# Antibody Fv design against a DUF2007 domain-containing protein

The starting design is an antibody Fv that sits across a strand and the neighbouring helices of its target, a DUF2007 domain-containing protein from Thermoplasmata. All structures and binding outcomes here are computed, and none has been measured.

Target: MVYAIFRIEPSNAAKINDVLKDELANRQSVLTRDAGSLGMDGNALYFKVEGSEQGVERAAEILKENGGGVKMPESEAAAINRKIIEEEENAADGMGMIFG

Starting Fv: VH: DVQLQESGPSLVKPSQTLSLTCSVTGDSISDGFWSWIRKFPGNRLEYMGYVFDDGNPRYNPSLKSRISITRDTSKNQYYLDLNSVTTEDTATYYCANNQFDYWGQGTLVTVSA VL: DIVLTQSPATLSVTPGNSVSLSCRASQSIMGFIHWYQQKSHESPRLLIKYTDIRESGIPSRFSGSGSGTDFTLSINSVETEDFGMYFCQQNFVRNKTFGGGTKLEIK

This is the structural model for those sequences.
Amino acid sequence: MVYAIFRIEPSNAAKINDVLKDELANRQSVLTRDAGSLGMDGNALYFKVEGSEQGVERAAEILKENGGGVKMPESEAAAINRKIIEEEENAADGMGMIFG
Amino acid sequence: DVQLQESGPSLVKPSQTLSLTCSVTGDSISDGFWSWIRKFPGNRLEYMGYVFDDGNPRYNPSLKSRISITRDTSKNQYYLDLNSVTTEDTATYYCANNQFDYWGQGTLVTVSA
Amino acid sequence: DIVLTQSPATLSVTPGNSVSLSCRASQSIMGFIHWYQQKSHESPRLLIKYTDIRESGIPSRFSGSGSGTDFTLSINSVETEDFGMYFCQQNFVRNKTFGGGTKLEIK
């Protein structure tokens, strides 16, 4: 199991749909968080794709080709992923959002 | 074509463990997310959780203390165990793939003394 | 949890007429919503994924729309095989939730 996190400018949010239409990429686990929900500055969206290597790579190819988002480098992706995991674990302890 | 099939008991007594099996054909459960959903009398659907290809499950928080979802990739099966059941756990139980475009036929489990 | 509220609970329609079914989310889900049909004694059937992407084999009279918190499933010229339950489901977070359903019945 692998993951990638993409930074998506809000004006490009609709370009995520090309990932969601793709038969390989749409079999992966996806989620989106805005910067505010992660305690970060700015208005960017963070799109996480998690699953098979082929499925995650397919999502990355689509977003690169359509210009929809920037794949985050490993260290930045790991920091954001930690925030997402912490948020999900806190919610599982009886507060907040359904995990996807 | 992918096919999923639930199997297990149709009647379980309160305080017992409800145990179900989902048998999958046409795809490998070693890849992707494999889920359990239930439908209560009155048409309320509840997502229960999933197991992923690394074997690590994720559960609906409302069930966290009672639920276990596991798999056996050599049999291409995954399992639901729900502990300490009450009559409120009476429902039709479905297994489904990640996109929920393939569902099992469903199995009614009644919890009754 | 993200609560999905479907309305109306029951919708009576004469075949040939068009209907719209509503699903409202308790917070923005950015179009990560799916629609299912379930007829008596059958498993749910995926109709629409991600707001407006029709699943393969689903008739074009079914369409989806909406954004943010407000979503609609539209059925143009309802046919007799369309009667049954309709559910929305969010896929925005890992712990997915379903709406309470709308029953579509013959008038």
């Amino acid at each position: 199991m692998v993951y990638a996190i993409f930074r998506i400018e809000p004006s490009n949010a609709a370009k995520i749909n090309d990932v969601l239409k793709d038969e390989l990429a749409n079999r992966q686990s996806v989620l989106t968080r805005d910067a505010g929900s992660l305690g970060m500055d700015g208005n960017a969206l963070y799109f996480k794709v998690e699953g098979s290597e082929q499925g995650v790579e397919r999502a990355a190819e689509i977003l690169k080709e359509n210009g929809g988002g920037v794949k985050m480098p490993e260290s930045e992706a790991a920091a954001i992923n930690r925030k997402i995991i912490e948020e999900e674990e806190n919610a599982a302890d009886g507060m907040g959002m359904i995990f996807g | 074509d992918v096919q999923l099939q639930e199997s297990g008991p149709s009647l379980v007594k309160p305080s017992q463990t409800l145990s179900l099996t989902c048998s999958v054909t046409g795809d490998s459960i070693s890849d992707g997310f494999w889920s359990w959903i239930r439908k209560f009398p009155g048409n309320r659907l509840e997502y229960m959780g999933y197991v992923f290809d690394d074997g690590n499950p994720r559960y609906n928080p409302s069930l966290k203390s009672r639920i276990s979802i596991t798999r056996d990739t050599s049999k291409n099966q995954y399992y639901l165990d729900l502990n300490s059941v009450t009559t409120e756990d009476t429902a039709t139980y479905y297994c489904a793939n990640n996109q929920f475009d393939y569902w099992g036929q469903g199995t009614l489990v009644t919890v009754s003394a | 949890d993200i609560v999905l509220t479907q309305s109306p609970a029951t919708l009576s329609v004469t075949p040939g007429n068009s209907v719209s079914l509503s699903c409202r989310a308790s917070q923005s889900i950015m179009g990560f919503i799916h629609w299912y049909q379930q007829k008596s004694h059958e498993s749910p059937r995926l109709l629409i994924k991600y707001t407006d992407i029709r699943e393969s084999g689903i008739p074009s009279r079914f369409s989806g729309s909406g954004s943010g918190t407000d979503f609609t499933l539209s059925i143009n010229s309802v046919e007799t095989e369309d009667f049954g339950m309709y559910f929305c489901q969010q896929n925005f977070v890992r712990n997915k939730t379903f709406g309470g359903g709308t029953k579509l019945e013959i008038k």

Numbering is sequential along each chain, without an antibody numbering scheme. Antibody residues are labelled heavy or light.

Light Met30, Phe32 and Phe92 gather around target Thr32 on the strand, while light Tyr50 and Ile53 rest on target Leu20 and Lys21 in a helix. Light Arg94 forms salt bridges with target Glu50 and Glu88. Heavy Phe33 covers target Gln28 and Ser29, heavy Phe52 meets target Met1 and Gly51, and heavy CDR-H3 hydrogen bonds to the backbone of target Asn26 and Arg27.

Each trial is compared with the template, meaning the best design so far.

## The light chain along the target strand

Trial 1 makes the replacement light Phe32Tyr in CDR-L1, and it ranks better. Phenylalanine lies against target Leu20 and Thr32. As the Fv repositions, tyrosine lies against target Leu31 and Thr32 and hydrogen bonds to both the backbone and side chain of the latter. The hydroxyl probably helps by satisfying exposed polar groups on the strand. This design becomes the template.

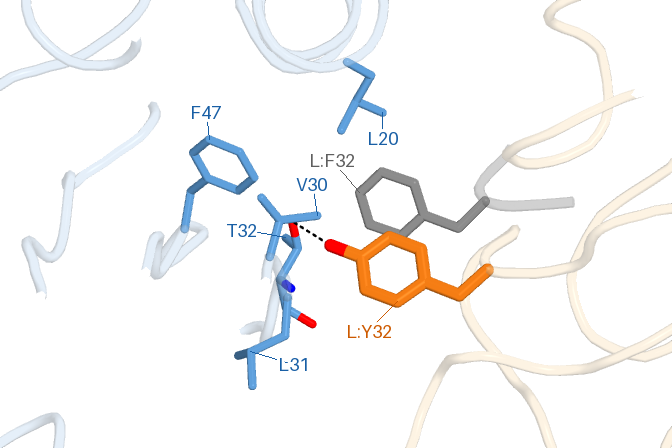
Light Phe32Tyr near target Leu20, Val30, Leu31, Thr32 and Phe47, with the old side chain in gray, the new one in orange and target residues in blue. The close-ups each come from a single predicted structure, whose polar contacts are dashed; the text follows the consensus of the predictions, so the two can differ.

Trial 2 combines light Thr51Val in CDR-L2 with light Asn91Ser in CDR-L3, and the pair is predicted to be helpful. Neither position holds a steady target contact before or after. The Fv shifts, bringing light Tyr32 onto target Val30 and light Arg94 against target Glu88. The effect may be indirect, through loop shape, and neither replacement can be credited alone. Both are kept.

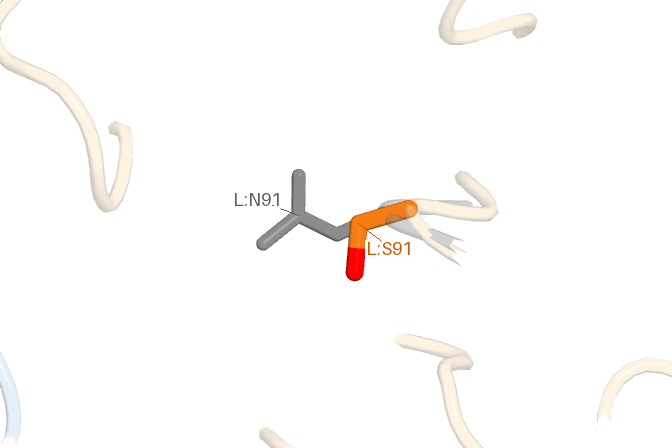
Light Asn91Ser, with no target residue close enough to be drawn.

In trial 3, light Phe92Ile ranks worse. Both residues hydrogen bond to target Arg33 through their own backbone, but only phenylalanine also packs against it. Light Arg94 loses its packing with target Glu88 too. A flat ring likely suits the arginine better than a short, branched side chain does, and Phe92 stays.

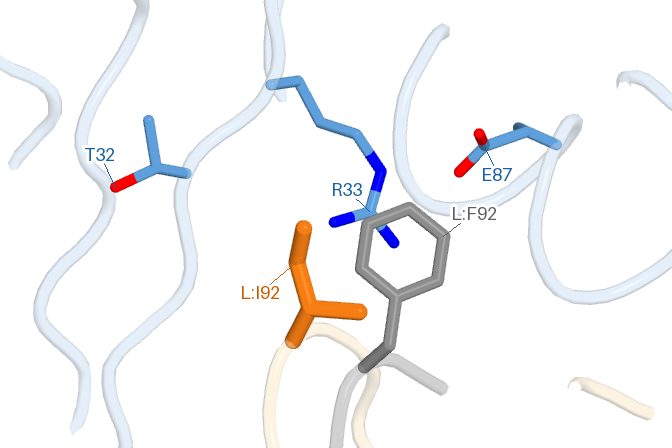
Light Phe92Ile beside target Thr32, Arg33 and Glu87.

Heavy Asn98Thr and light Phe92Trp, made together in trial 4, are predicted to be harmful. Heavy Asn98 only grazes target Gln28 and Ser29, whereas threonine leans on target Arg27. Tryptophan covers target Thr32 and Arg33 but lacks the backbone hydrogen bond. Losing that bond may matter, though either replacement could be responsible. Neither is kept.

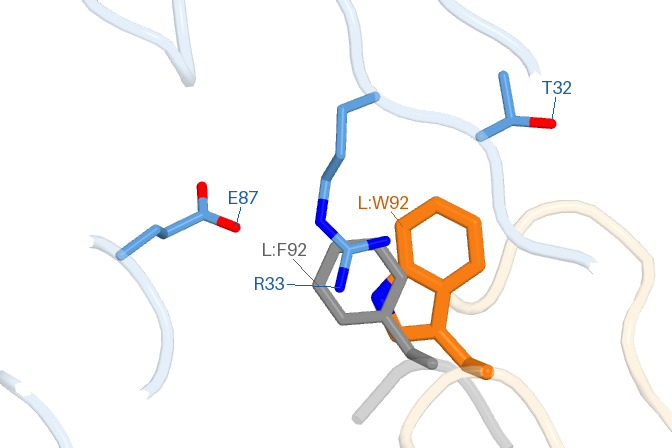
Light Phe92Trp beside target Thr32, Arg33 and Glu87.

Trial 5 tries light Tyr32Glu, which ranks about the same. Glutamate gives up the ring's packing along target Val30 to Thr32 but retains a hydrogen bond to the backbone of target Thr32. That bond may be the important part, although new contacts from heavy Phe33 and Phe52 in the shifted complex could also compensate. The template keeps tyrosine.

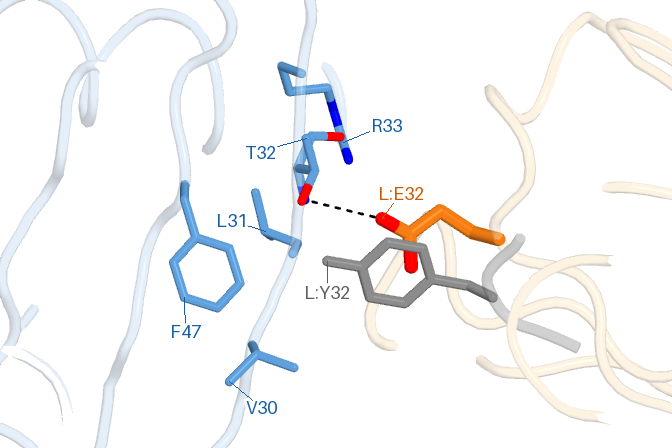
Light Tyr32Glu with target Val30, Leu31, Thr32, Arg33 and Phe47.

## CDR-H2, CDR-L3 and CDR-H3

With heavy Arg58Phe in trial 6, the design ranks better. This CDR-H2 arginine forms a salt bridge with target Glu89, while phenylalanine has no lasting target contact, and the Fv settles differently. The contacts do not explain the gain, though exposed salt bridges often contribute little because water competes for both charges. Phe58 joins the template.

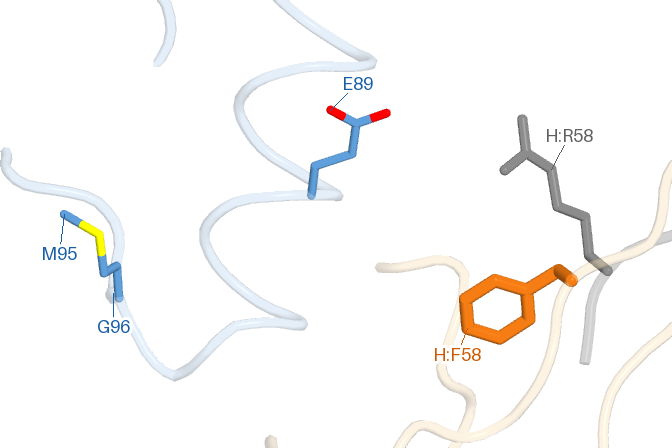
Heavy Arg58Phe near target Glu89, Met95 and Gly96.

The replacement in trial 7, light Val93Leu, is predicted to be helpful. Both side chains touch target Glu88 in its helix. Leucine is longer and may cover the nonpolar part of that surface more fully; in later models it also reaches target Ala91. It is carried forward.

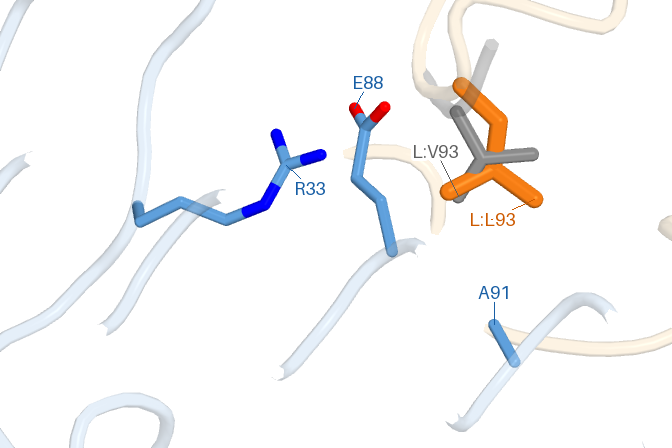
Light Val93Leu next to target Arg33, Glu88 and Ala91.

Trial 8 pairs heavy Asp54Glu with heavy Gln99Asn and ranks better. Position 54 loses its hydrogen bond to the backbone of target Met1. Heavy Gln99 packs against target Asn26 and Arg27 and bonds to their backbone, whereas the shorter asparagine hydrogen bonds to the Asn26 side chain. Light Ile53 also gains contact with target Asn17. The amide pairing may fit more comfortably, but the two replacements are not tested apart. Both enter the template.

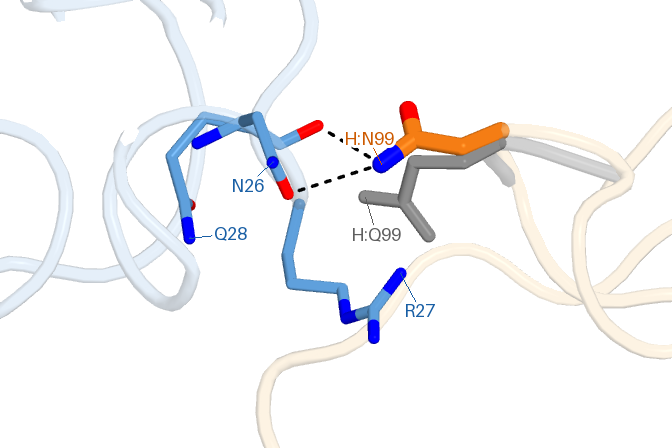
Heavy Gln99Asn beside target Asn26, Arg27 and Gln28.

## Light-chain contacts with the helices

Light Tyr50Thr, in trial 9, is predicted to be harmful. Threonine still touches target Leu20, while light Leu93 loses contact with target Glu88. The small side chain probably covers the hydrophobic leucine less well than a ring does. Tyr50 remains.

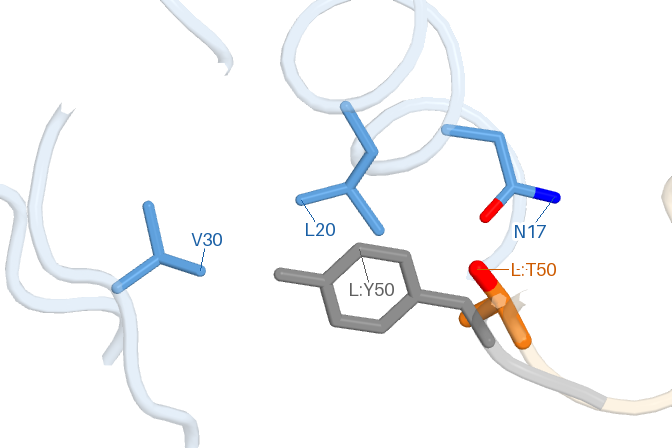
Light Tyr50Thr with target Asn17, Leu20 and Val30.

Trial 10 introduces light Leu93Gln, which is predicted to be harmless but no improvement. Leucine rests against target Glu88 and Ala91, and glutamine only brushes these and target Arg33. Since both do better than valine, directly or by this comparison, length may count for more than hydrophobicity here. Leucine is retained.

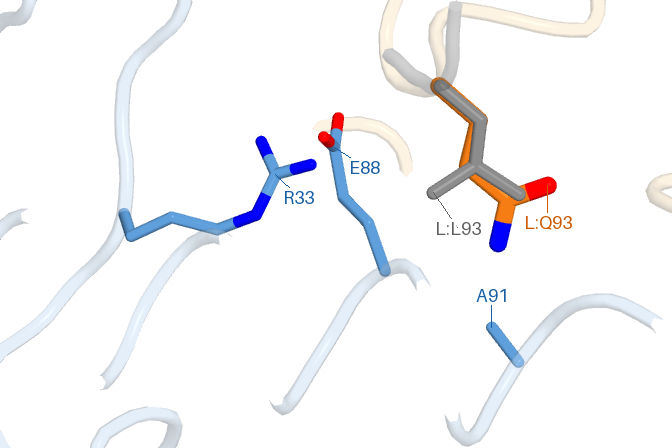
Light Leu93Gln next to target Arg33, Glu88 and Ala91.

## The heavy chain around target Met1 and Gly51

Trial 11 brings together heavy Phe33Leu and heavy Phe52Trp, and it ranks far worse. Heavy Phe33 spans target Met1, Gln28, Ser29, Glu50 and Gly51, while leucine scarcely reaches Ser29. Tryptophan keeps target Met1 but trades Gly51 for Glu50, and heavy Asn56 loses its contact with that methionine. Losing the broad Phe33 footprint is a plausible cause, although the bulkier tryptophan may contribute. Both phenylalanines stay.

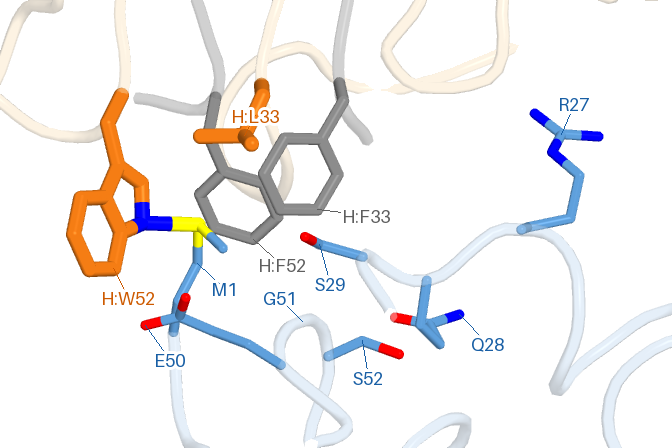
Heavy Phe33Leu and Phe52Trp among target Met1, Arg27, Gln28, Ser29, Glu50, Gly51 and Ser52.

The ranking is essentially unchanged by heavy Asp31Asn in trial 12. Both of these similarly shaped residues touch target Ser52 from CDR-H1, suggesting that the charge is dispensable. Light Arg94 loses its salt bridge with target Glu88 at no evident net cost. The template keeps aspartate.

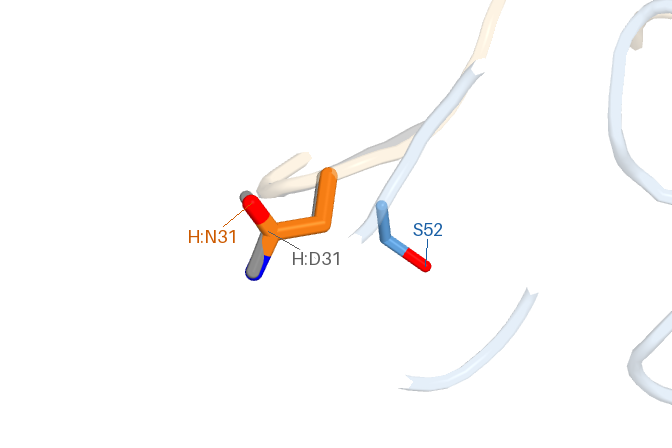
Heavy Asp31Asn beside target Ser52.

## The surface around target Leu20 and Val30

Trial 13 makes the reversion light Tyr32Phe, which ranks worse. Phenylalanine preserves the packing along target Val30, Leu31 and Thr32, but the hydrogen bonds disappear. Together with the tolerated glutamate, this points to polar bonding with target Thr32 as the main contribution of this position. Tyrosine stays.

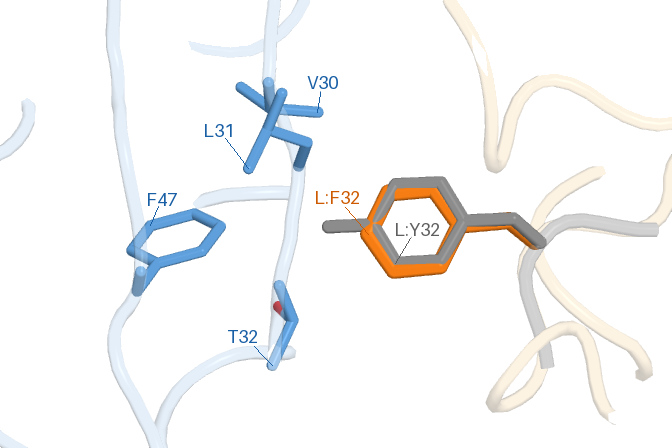
Light Tyr32Phe with target Val30, Leu31, Thr32 and Phe47.

In trial 14, light Tyr50Leu is predicted to be harmful. Contact with target Leu20 persists, and heavy Asp31 gains a hydrogen bond to target Ser52. However, heavy Asn99 loses its bond to target Asn26, light Tyr32 leaves target Val30, and light Ile53 leaves target Lys21. Hydrophobicity alone seems insufficient, perhaps because the ring also helps seat the Fv. The replacement is dropped.

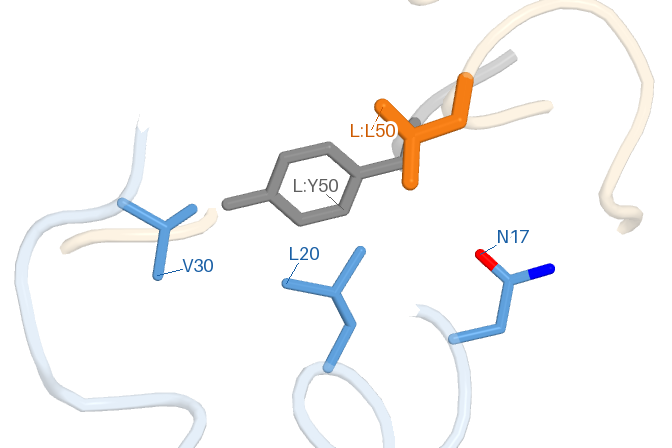
Light Tyr50Leu with target Asn17, Leu20 and Val30.

Heavy Asn98Arg plus light Tyr50Thr, in trial 15, ranks far worse. Heavy Asn98 skims target Arg27 to Ser29, while arginine presses against target Gln28 and bonds to its backbone. Threonine still meets target Leu20, but light Tyr32 and Leu93 each lose packing. Tyr50Thr alone does less harm on this same template, so the arginine appears to add to the penalty, possibly through crowding or its positive charge near target Arg27. Neither is adopted.

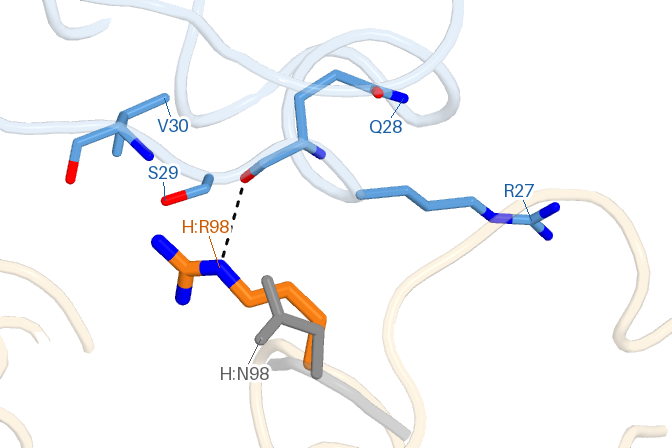
Heavy Asn98Arg beside target Arg27, Gln28, Ser29 and Val30.

Trial 16 changes the framework with light Lys49Leu, and the design ranks far worse. Lysine makes only glancing contact with target Leu20 and Asn26, and leucine makes no steady contact. So small a difference does not explain the size of the drop; lysine might support the neighbouring loops. It is retained.

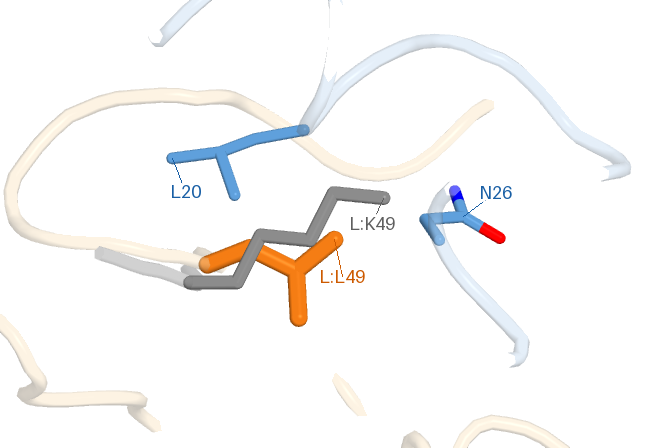
Light Lys49Leu near target Leu20 and Asn26.

Light Tyr50Phe, in trial 17, is predicted to be harmless, ranking level with the template. Phenylalanine keeps the contact with target Leu20 and also reaches target Val30. Set against threonine and leucine, this suggests that the ring matters and its hydroxyl is optional. The template is unchanged.

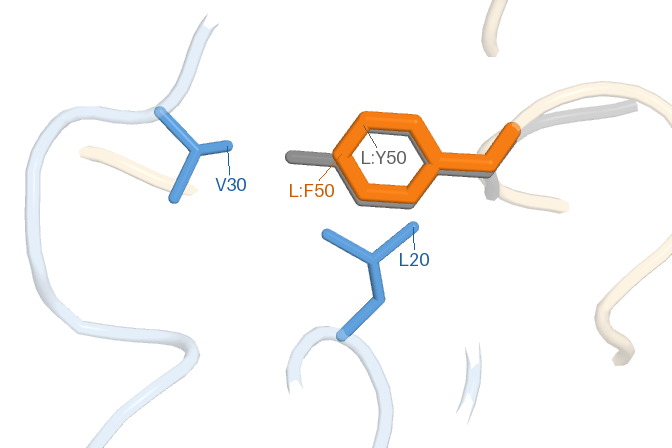
Light Tyr50Phe with target Leu20 and Val30.

## The whole interface

The best design is the template from trial 8. It carries light Phe32Tyr, Thr51Val, Asn91Ser and Val93Leu, with heavy Asp54Glu, Arg58Phe and Gln99Asn. It ranks far better than the start, and its interface is predicted with confidence.

Final Fv: VH: DVQLQESGPSLVKPSQTLSLTCSVTGDSISDGFWSWIRKFPGNRLEYMGYVFDEGNPFYNPSLKSRISITRDTSKNQYYLDLNSVTTEDTATYYCANNNFDYWGQGTLVTVSA VL: DIVLTQSPATLSVTPGNSVSLSCRASQSIMGYIHWYQQKSHESPRLLIKYVDIRESGIPSRFSGSGSGTDFTLSINSVETEDFGMYFCQQSFLRNKTFGGGTKLEIK

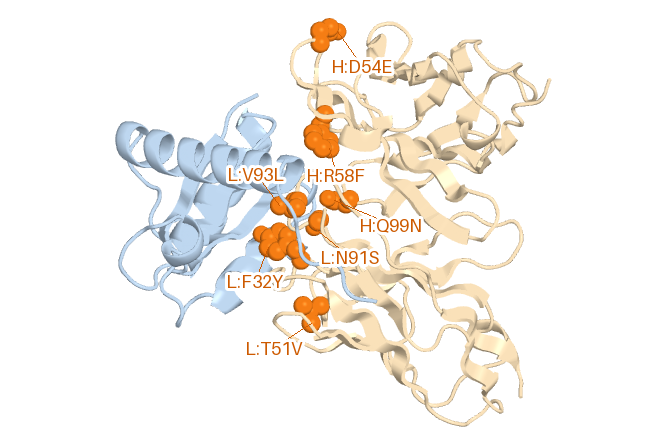
The whole final complex, with the target in pale blue, the Fv in pale orange and side chains that differ from the start as orange spheres.

## What this target wants from a binder

Along the strand, the predictions favor a side chain at light 32 that can hydrogen bond to target Thr32, with tyrosine adding packing as well. They favor phenylalanine at light 92 against target Arg33 and an aromatic ring at light 50 over target Leu20. Light 93, facing target Glu88 and Ala91, accepts leucine or glutamine.

On the heavy side, the favored arrangement keeps Phe33 and Phe52 around target Met1 and Gly51, with Asn99 bonding to target Asn26, though these positions are only tested in pairs of replacements. Heavy 58 does better as phenylalanine than as a salt-bridging arginine, and heavy 31 needs no charge.

The predictions argue against phenylalanine at light 32, threonine or leucine at light 50, isoleucine at light 92, arginine at heavy 98, and the combination of heavy Leu33 with Trp52. They also favor keeping light Lys49, however little of the target it touches.